Biochemist: How does an antibody grip a patch of strands and loops where charged and polar side chains, which are comfortable in water, lie among a few greasy ones? That is the problem at this site on a polyketide cyclase from an unclassified Mycobacterium.

The target sequence is: MVEPVVVEHSRSMSVGVEDAFHGTLMMDVPAVFHRWYGPFPPIRQVLNEPNKWGTVGQTRTLKMAGGGSTLEELTKVDAPHCFAYHVGNIKGPLSLAASGIDGEFEFTPADTGTKTTWRWTVYPRSALTRPAVAMLGKAWHGWARQALDELSERLVH

The starting antibody Fv is: VH: QVQLVQSGGEVKKPGASVKVSCKASGYLSENDVISWVRQAPGQGLEWMGWIIVLNGNTKYAQKVQGRVSMTIDTHTSTANMELRSLRSDDTAVYYCAKGHLILHRGKYYSTADVWGQGTTVTVSS VL: DVVMTQSPLSLPVTLGQPASISCRSSQSLFHGQLGSLLSWFQQRPGQSPRRLIYKVSKRYSGVPDRFSGSGSGTDFTLKISRVEAEDVGVYYCMQSLYLPLTFGGGTKVEIK

Folding the sequences together gives this model.
Amino acid sequence: MVEPVVVEHSRSMSVGVEDAFHGTLMMDVPAVFHRWYGPFPPIRQVLNEPNKWGTVGQTRTLKMAGGGSTLEELTKVDAPHCFAYHVGNIKGPLSLAASGIDGEFEFTPADTGTKTTWRWTVYPRSALTRPAVAMLGKAWHGWARQALDELSERLVH
Amino acid sequence: QVQLVQSGGEVKKPGASVKVSCKASGYLSENDVISWVRQAPGQGLEWMGWIIVLNGNTKYAQKVQGRVSMTIDTHTSTANMELRSLRSDDTAVYYCAKGHLILHRGKYYSTADVWGQGTTVTVSS
Amino acid sequence: DVVMTQSPLSLPVTLGQPASISCRSSQSLFHGQLGSLLSWFQQRPGQSPRRLIYKVSKRYSGVPDRFSGSGSGTDFTLKISRVEAEDVGVYYCMQSLYLPLTFGGGTKVEIK
């Protein structure tokens, strides 16, 4: 009923698609998301992550600064092309505005490496909360750039 | 590039059973789904069912329910489909197709990304 | 079961000219989070089906850009902008939103 907010950011990575895919899927999440960006808190912990993360249906819990948390569930794993996940059980201020998020990473070969695209589809709780979700979406682009820059550094080291 | 290689064609009598194998060139991932699709001579494509590699769960089309079994041997990366109590209208080319598993709110979905070469099964007196 | 109806059944085309194939489903194929789960396949004479397009309009790697898909809800179209000799064969649509998975009856493309 309520139209979702879709945002994405792309970045070139200096590694091949296999390394980009696996390095992104298996990233050290707190290390990549260690900084604030506006309303977006650092991710402090990953809890309940299976030993071999990468199978559809697996879940993990992300804990953020400020006490928020989310549950991530893998929904698609098509190595080395893409993986997708659902963000639910949102606790914290975002839970008032959004009921869930679908995330996706896509990896496209490029002349000098890989084009990594990160996309969020954010589901507002209602038409009343959609404007707030849209504003967060505008800020999301800077947060995504910050995260993908950090990830890029970590993929080559 | 994953390839699916199927077993050779077979001629069977009514009432017999046939087992068609489908071997992946690499390993089958837990994120894979193997569908079986058949094509009678001069006809279109008919989905027979699938098996989910992750948990071995199957779903069969109603027309073949009770006569079909689908299995996966993960050690050999081979999917098998057995069709029992064969009838003349089971004469067809049988295809395996590999897709990736998609999960949404407890329901599974699949694509059909890679197809085997087909196995001709002829049922005649 | 979702019925998939293709038209035309036979499509003779002149080399280099466009071709358009229609597919209609008996139920909407739209999923709010997954998109519309409609795929297209090509089967050349004597060969197994080959993937072309998924989610209505997304081309698989290695599929020429002369192939394009469009549509929504229950009405979908596959277009070949300039038919080449290698495009001869039967084209099938498939829905993957509901079980059983169901295919259209096929459209035979041939050079006249």

Structural biologist: Every structure and outcome here is a computed prediction, with no binding measurement behind it. Numbering runs sequentially along each chain. I call antibody residues heavy or light, and the rest belong to the target. Each candidate is compared with the template, the best design so far.

Biochemist: Where does the starting design sit?

Structural biologist: Heavy CDR-H1 and CDR-H2 meet the target loop from Gly54 to Val56. CDR-H3 lies along the strand from Glu73 to Asp78, and light CDR-L1 reaches Tyr123.

Biochemist: What happens with heavy His100→Phe/Gly106→Arg, both in CDR-H3?

Structural biologist: The pair gives a predicted loss. Phe100 rests against the target's Lys76 and Asp78 just as histidine does, and position 106 finds no stable partner either way. The contacts don't explain the loss, and either mutation could be responsible.

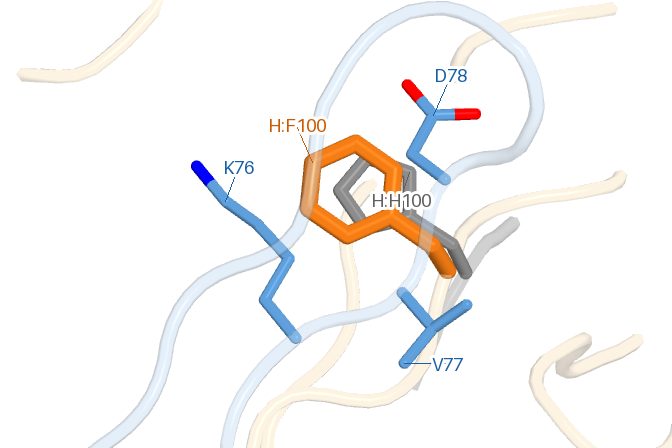
Heavy His100→Phe near target Lys76, Val77 and Asp78, with the old side chain gray, the new one orange and target residues blue. Here and below, any dashes link polar atoms that lie close in one sampled model; the discussion ignores those that don't recur across predictions.

Biochemist: And light Gln33→Phe, in CDR-L1?

Structural biologist: The prediction is essentially unchanged. Glutamine leans on the target's Tyr123, whereas phenylalanine leans on Asp102. One contact replaces another, and an aromatic ring has little to offer a carboxylate. The template keeps glutamine.

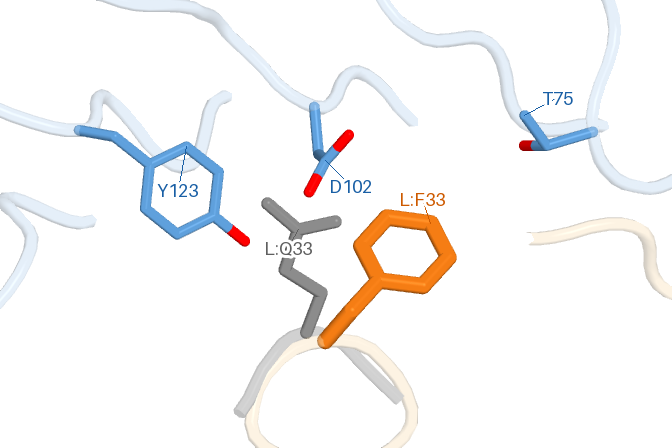
Light Gln33→Phe with target Thr75, Asp102 and Tyr123.

Biochemist: What about heavy Glu30→Leu, in CDR-H1?

Structural biologist: That brings a large predicted loss. Glutamate touches the target's Thr55 and hydrogen-bonds to it, and with leucine the antibody has no reliable placement. Leucine's side chain cannot hydrogen-bond, so I suspect that polar link matters.

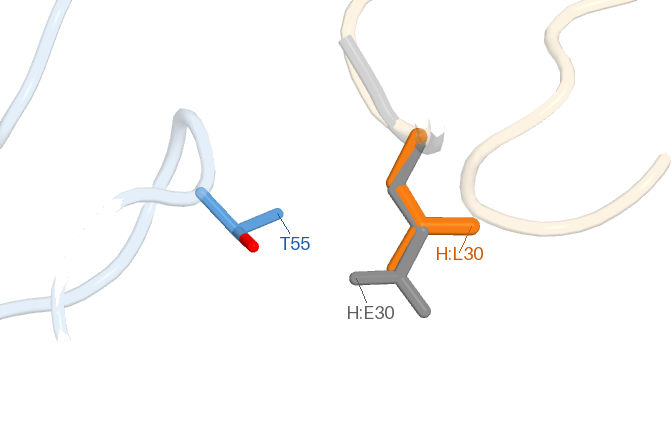
Heavy Glu30→Leu, overlaid on the template's pose, beside target Thr55.

Biochemist: How does heavy Leu54→Gln fare, in CDR-H2?

Structural biologist: It is a predicted gain and becomes the template. Glutamine keeps leucine's contact with the target's Thr55 and adds a hydrogen bond to the backbone of Val56. Heavy Glu30 stops packing against Thr55 but retains its hydrogen bond. The benefit probably comes from giving a backbone group in that loop a polar partner.

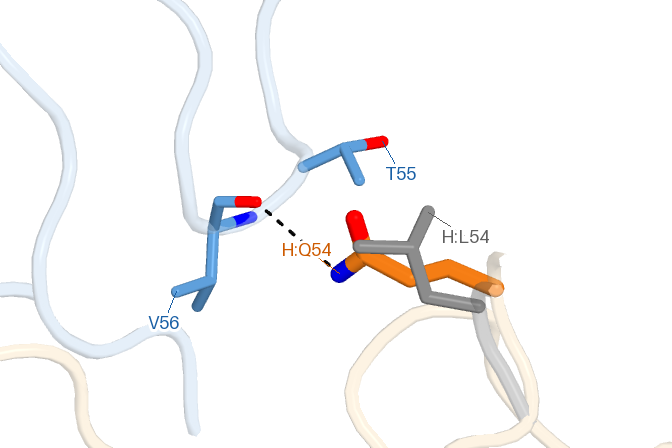
Heavy Leu54→Gln with target Thr55 and Val56.

Biochemist: Take heavy Ile102→Leu/Leu103→His, in CDR-H3.

Structural biologist: The predicted loss is large. In the template, heavy Ile102 lies against the target's Lys76, while heavy Leu103 contacts Val56 and Glu73 and forms a backbone-to-backbone hydrogen bond with Thr75. The candidate has no dependable pose. Shifted branching at 102 or a polar ring at 103 could spoil that fit, but I can't separate them.

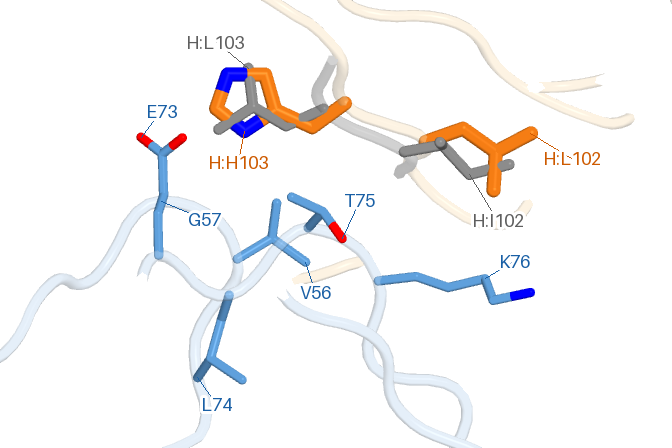
Heavy Ile102→Leu/Leu103→His, overlaid on the template's pose, with target Val56 and Glu73 through Lys76.

Biochemist: What does heavy Asn31→Leu/light Gln33→Pro do to the two CDR1 loops?

Structural biologist: It causes a large predicted loss, leaving the pose uncertain. Heavy Asn31 normally hydrogen-bonds to the backbone of the target's Gly54 and Val56 and nestles against Val56 and Val77. Leucine is similar in size but lacks the amide. Proline, replacing the glutamine that touches Tyr123, also constrains the light loop, so both are suspects.

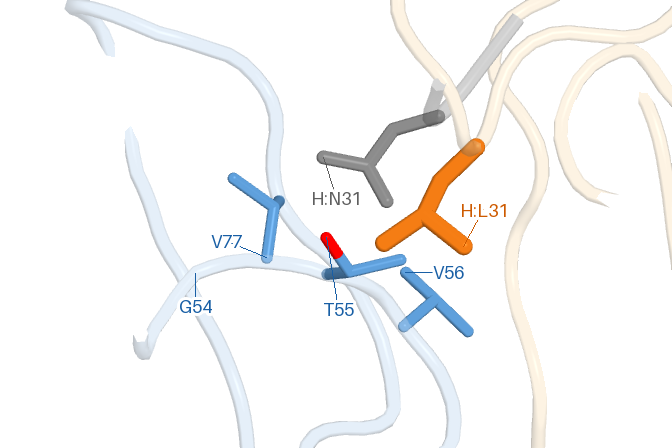
Heavy Asn31→Leu, overlaid on the template's pose, with target Gly54, Thr55, Val56 and Val77.

Biochemist: And heavy Gln54→Gly/Leu103→Gln, in CDR-H2 and CDR-H3?

Structural biologist: A large predicted loss follows, with no trustworthy arrangement of the complex. Glycine removes the side chain that touches the target's Thr55 and bonds to the Val56 backbone. Glutamine at 103 puts a polar group where leucine meets Val56. Both failing candidates at 103 make it polar, which suggests a hydrophobic preference, though each carries a second mutation.

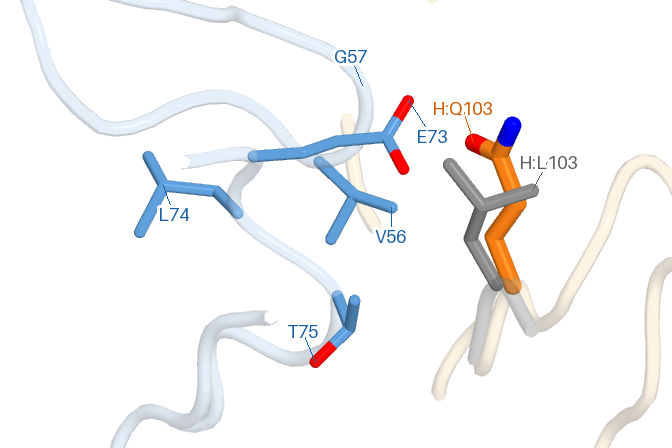
Heavy Leu103→Gln, overlaid on the template's pose, with target Val56, Gly57, Glu73, Leu74 and Thr75.

Biochemist: What comes of light Gly32→Ile, in CDR-L1?

Structural biologist: No real change is predicted. Glycine has no lasting contact, and isoleucine reaches the target's Met1. The two greasy side chains suit each other, but that touch at the end of the chain seems insufficient, and the template stays.

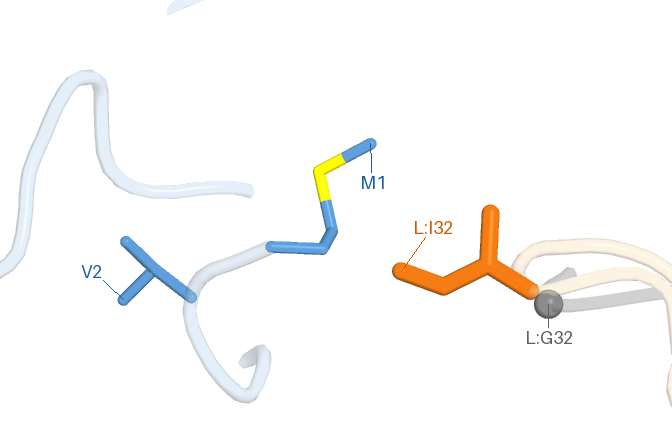
Light Gly32→Ile with target Met1 and Val2.

Biochemist: How about heavy Glu30→Ser?

Structural biologist: The candidate comes out about level in the prediction, so glutamate stays. Serine preserves the hydrogen bond to the target's Thr55. Set beside the leucine result, this suggests that the position needs a hydrogen-bonding group, while charge and length matter little.

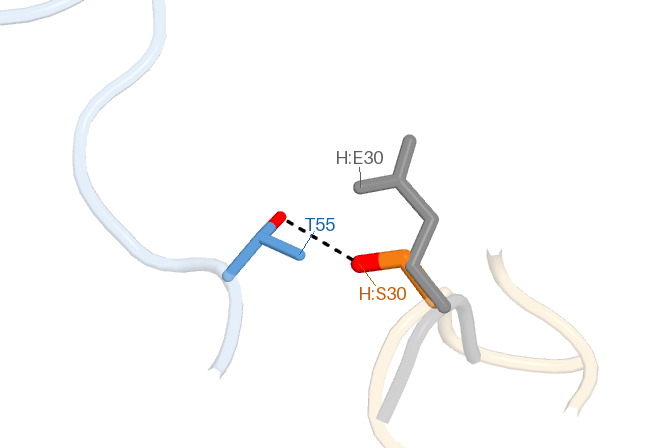
Heavy Glu30→Ser beside target Thr55.

Biochemist: What about light Gly32→Ile/Gln33→Gly?

Structural biologist: Together they yield a predicted gain, and both enter the template. Light Ile32 now contacts the target's Pro4 as well as Met1. Light Gly33 gives up glutamine's packing and only grazes Asp102 and Tyr123, while heavy His104 gains a hydrogen bond to Asp102. Isoleucine alone is neutral, so glycine evidently contributes, perhaps by giving the loops room to settle. Whether it would help without isoleucine is unknown.

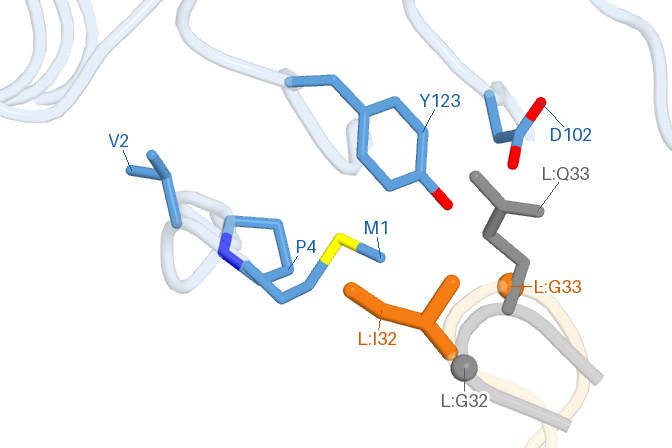
Light Gly32→Ile/Gln33→Gly with target Met1, Val2, Pro4, Asp102 and Tyr123.

Biochemist: And heavy Asn31→Ile?

Structural biologist: This single mutation produces a large predicted loss, and the antibody no longer settles convincingly on the target. Isoleucine might suit Val56 and Val77, but its side chain cannot bond to the Gly54 and Val56 backbone. I infer that asparagine's amide anchors this loop, which also fits the leucine candidate.

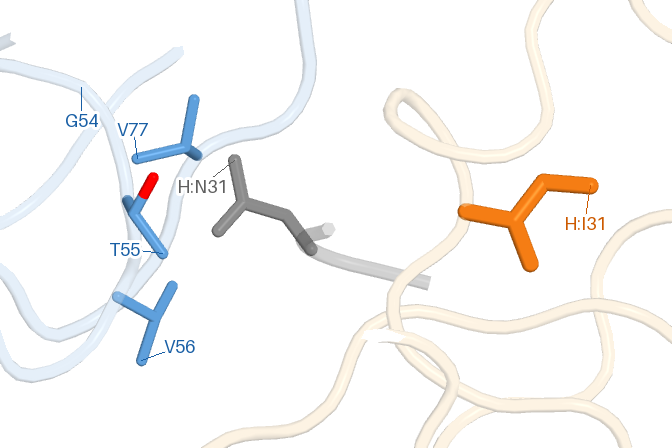
Heavy Asn31→Ile, overlaid on the template's pose, with target Gly54, Thr55, Val56 and Val77.

Biochemist: What is the effect of heavy Gln54→Leu/Arg105→Gly?

Structural biologist: It is a predicted loss. Leucine returns to the target's Thr55 and forfeits the bond to the Val56 backbone. In CDR-H3, heavy Arg105 only brushes His86 and Tyr123, and glycine loses even that. Undoing the earlier gain at 54 is a plausible cause, although removing arginine may add to it.

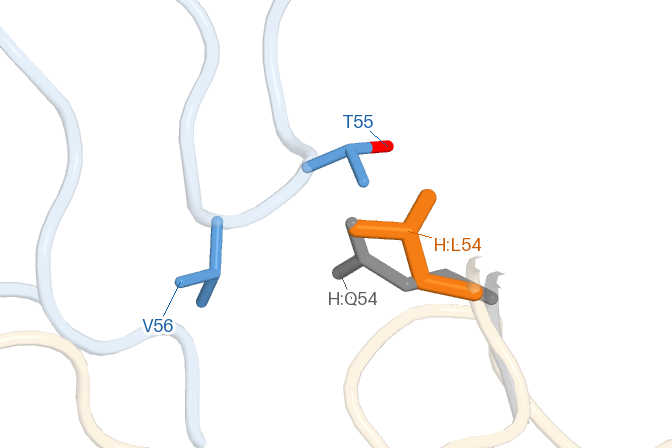
Heavy Gln54→Leu with target Thr55 and Val56.

Biochemist: Consider heavy Asn31→Glu/light Gly33→Tyr.

Structural biologist: Here the predicted loss is large, and no credible pose emerges. Glutamate is longer than asparagine and cannot donate hydrogen bonds to backbone carbonyls, so polarity alone may not satisfy the target's Gly54 and Val56. Tyrosine also adds bulk near Asp102 and Tyr123, where glycine hardly makes contact. The blame can't be divided.

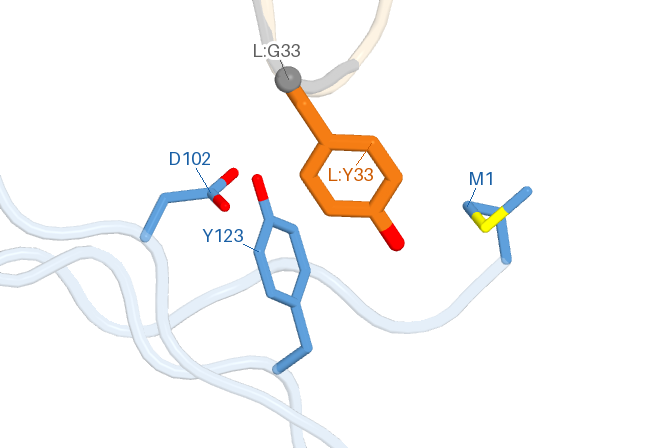
Light Gly33→Tyr, overlaid on the template's pose, with target Met1, Asp102 and Tyr123.

Biochemist: What about heavy His100→Leu/light Ser96→Ala, in the two CDR3 loops?

Structural biologist: A predicted gain makes this the new template. Leucine sits against the target's Asp78 as histidine does, and light position 96 has no persistent contact before or after. Elsewhere, heavy Arg105 gains a hydrogen bond to His86, heavy His104 loses its bond to Asp102, and light Lys55 is no longer close to the like-charged Lys76. The benefit may be indirect, through repositioned loops, and neither mutation can claim it alone.

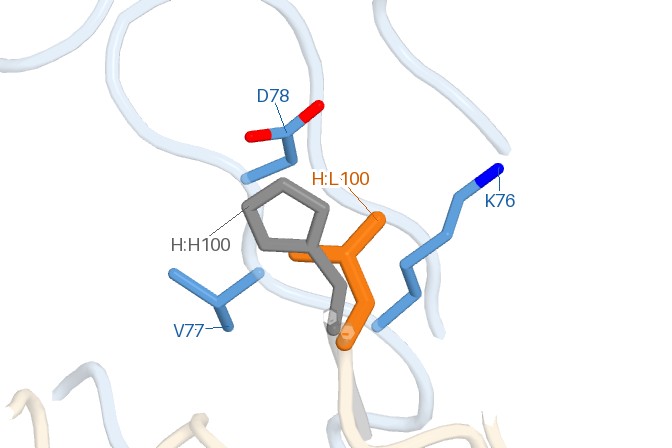
Heavy His100→Leu with target Lys76, Val77 and Asp78.

Biochemist: And light Gly33→Asn?

Structural biologist: The result is a predicted loss, so glycine stays. Asparagine packs against the target's Tyr123 and hydrogen-bonds to it, where glycine merely skims the surface. But heavy Arg105 loses its bond to His86, and light Ile32 loses Pro4. The new contact apparently costs its neighbors more than it brings.

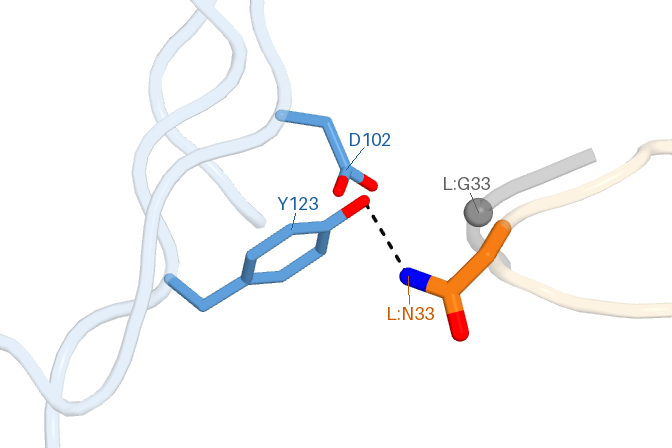
Light Gly33→Asn with target Asp102 and Tyr123.

Biochemist: Which design is best overall?

Structural biologist: The one carrying heavy Leu54→Gln/His100→Leu and light Gly32→Ile/Gln33→Gly/Ser96→Ala. It shows a large predicted gain over the start, with a confidently modelled interface.

Its sequence is: VH: QVQLVQSGGEVKKPGASVKVSCKASGYLSENDVISWVRQAPGQGLEWMGWIIVQNGNTKYAQKVQGRVSMTIDTHTSTANMELRSLRSDDTAVYYCAKGLLILHRGKYYSTADVWGQGTTVTVSS VL: DVVMTQSPLSLPVTLGQPASISCRSSQSLFHIGLGSLLSWFQQRPGQSPRRLIYKVSKRYSGVPDRFSGSGSGTDFTLKISRVEAEDVGVYYCMQALYLPLTFGGGTKVEIK

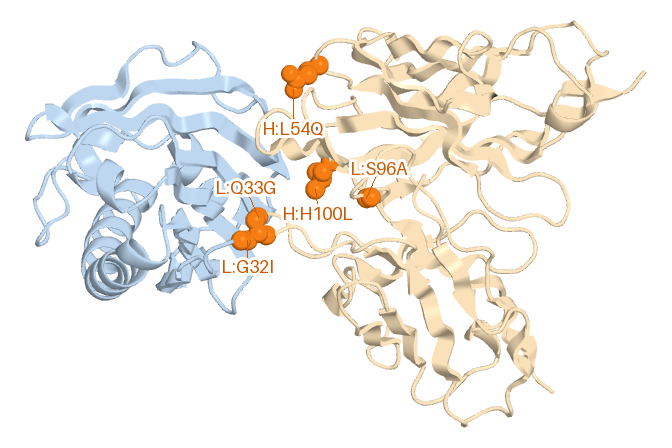
The whole final complex, with the target pale blue, the antibody pale orange and side chains that differ from the start as orange spheres.

Biochemist: So what does this target want from a binder?

Structural biologist: The predictions favor polar partners for the target loop from Gly54 to Val56: asparagine at heavy 31 and glutamine at heavy 54 for its backbone, and glutamate or serine at heavy 30 for Thr55. Along the neighboring strand, the best design uses aliphatic side chains at heavy 100 to 103, covering Asp78, Lys76, Glu73 and the loop's Val56, with a backbone bond from heavy 103 to Thr75. Heavy Arg105 adds a hydrogen bond to His86 and a salt bridge to Asp102, though its worth is never isolated. On the light chain, the favored pairing is isoleucine at 32, against Met1 and Pro4, with glycine at 33.

The predictions argue against greasy replacements at heavy 30 and 31, against going back to leucine at heavy 54 and, less certainly, against polar side chains at heavy 103. They also warn against adding a contact at light 33 that displaces those around it.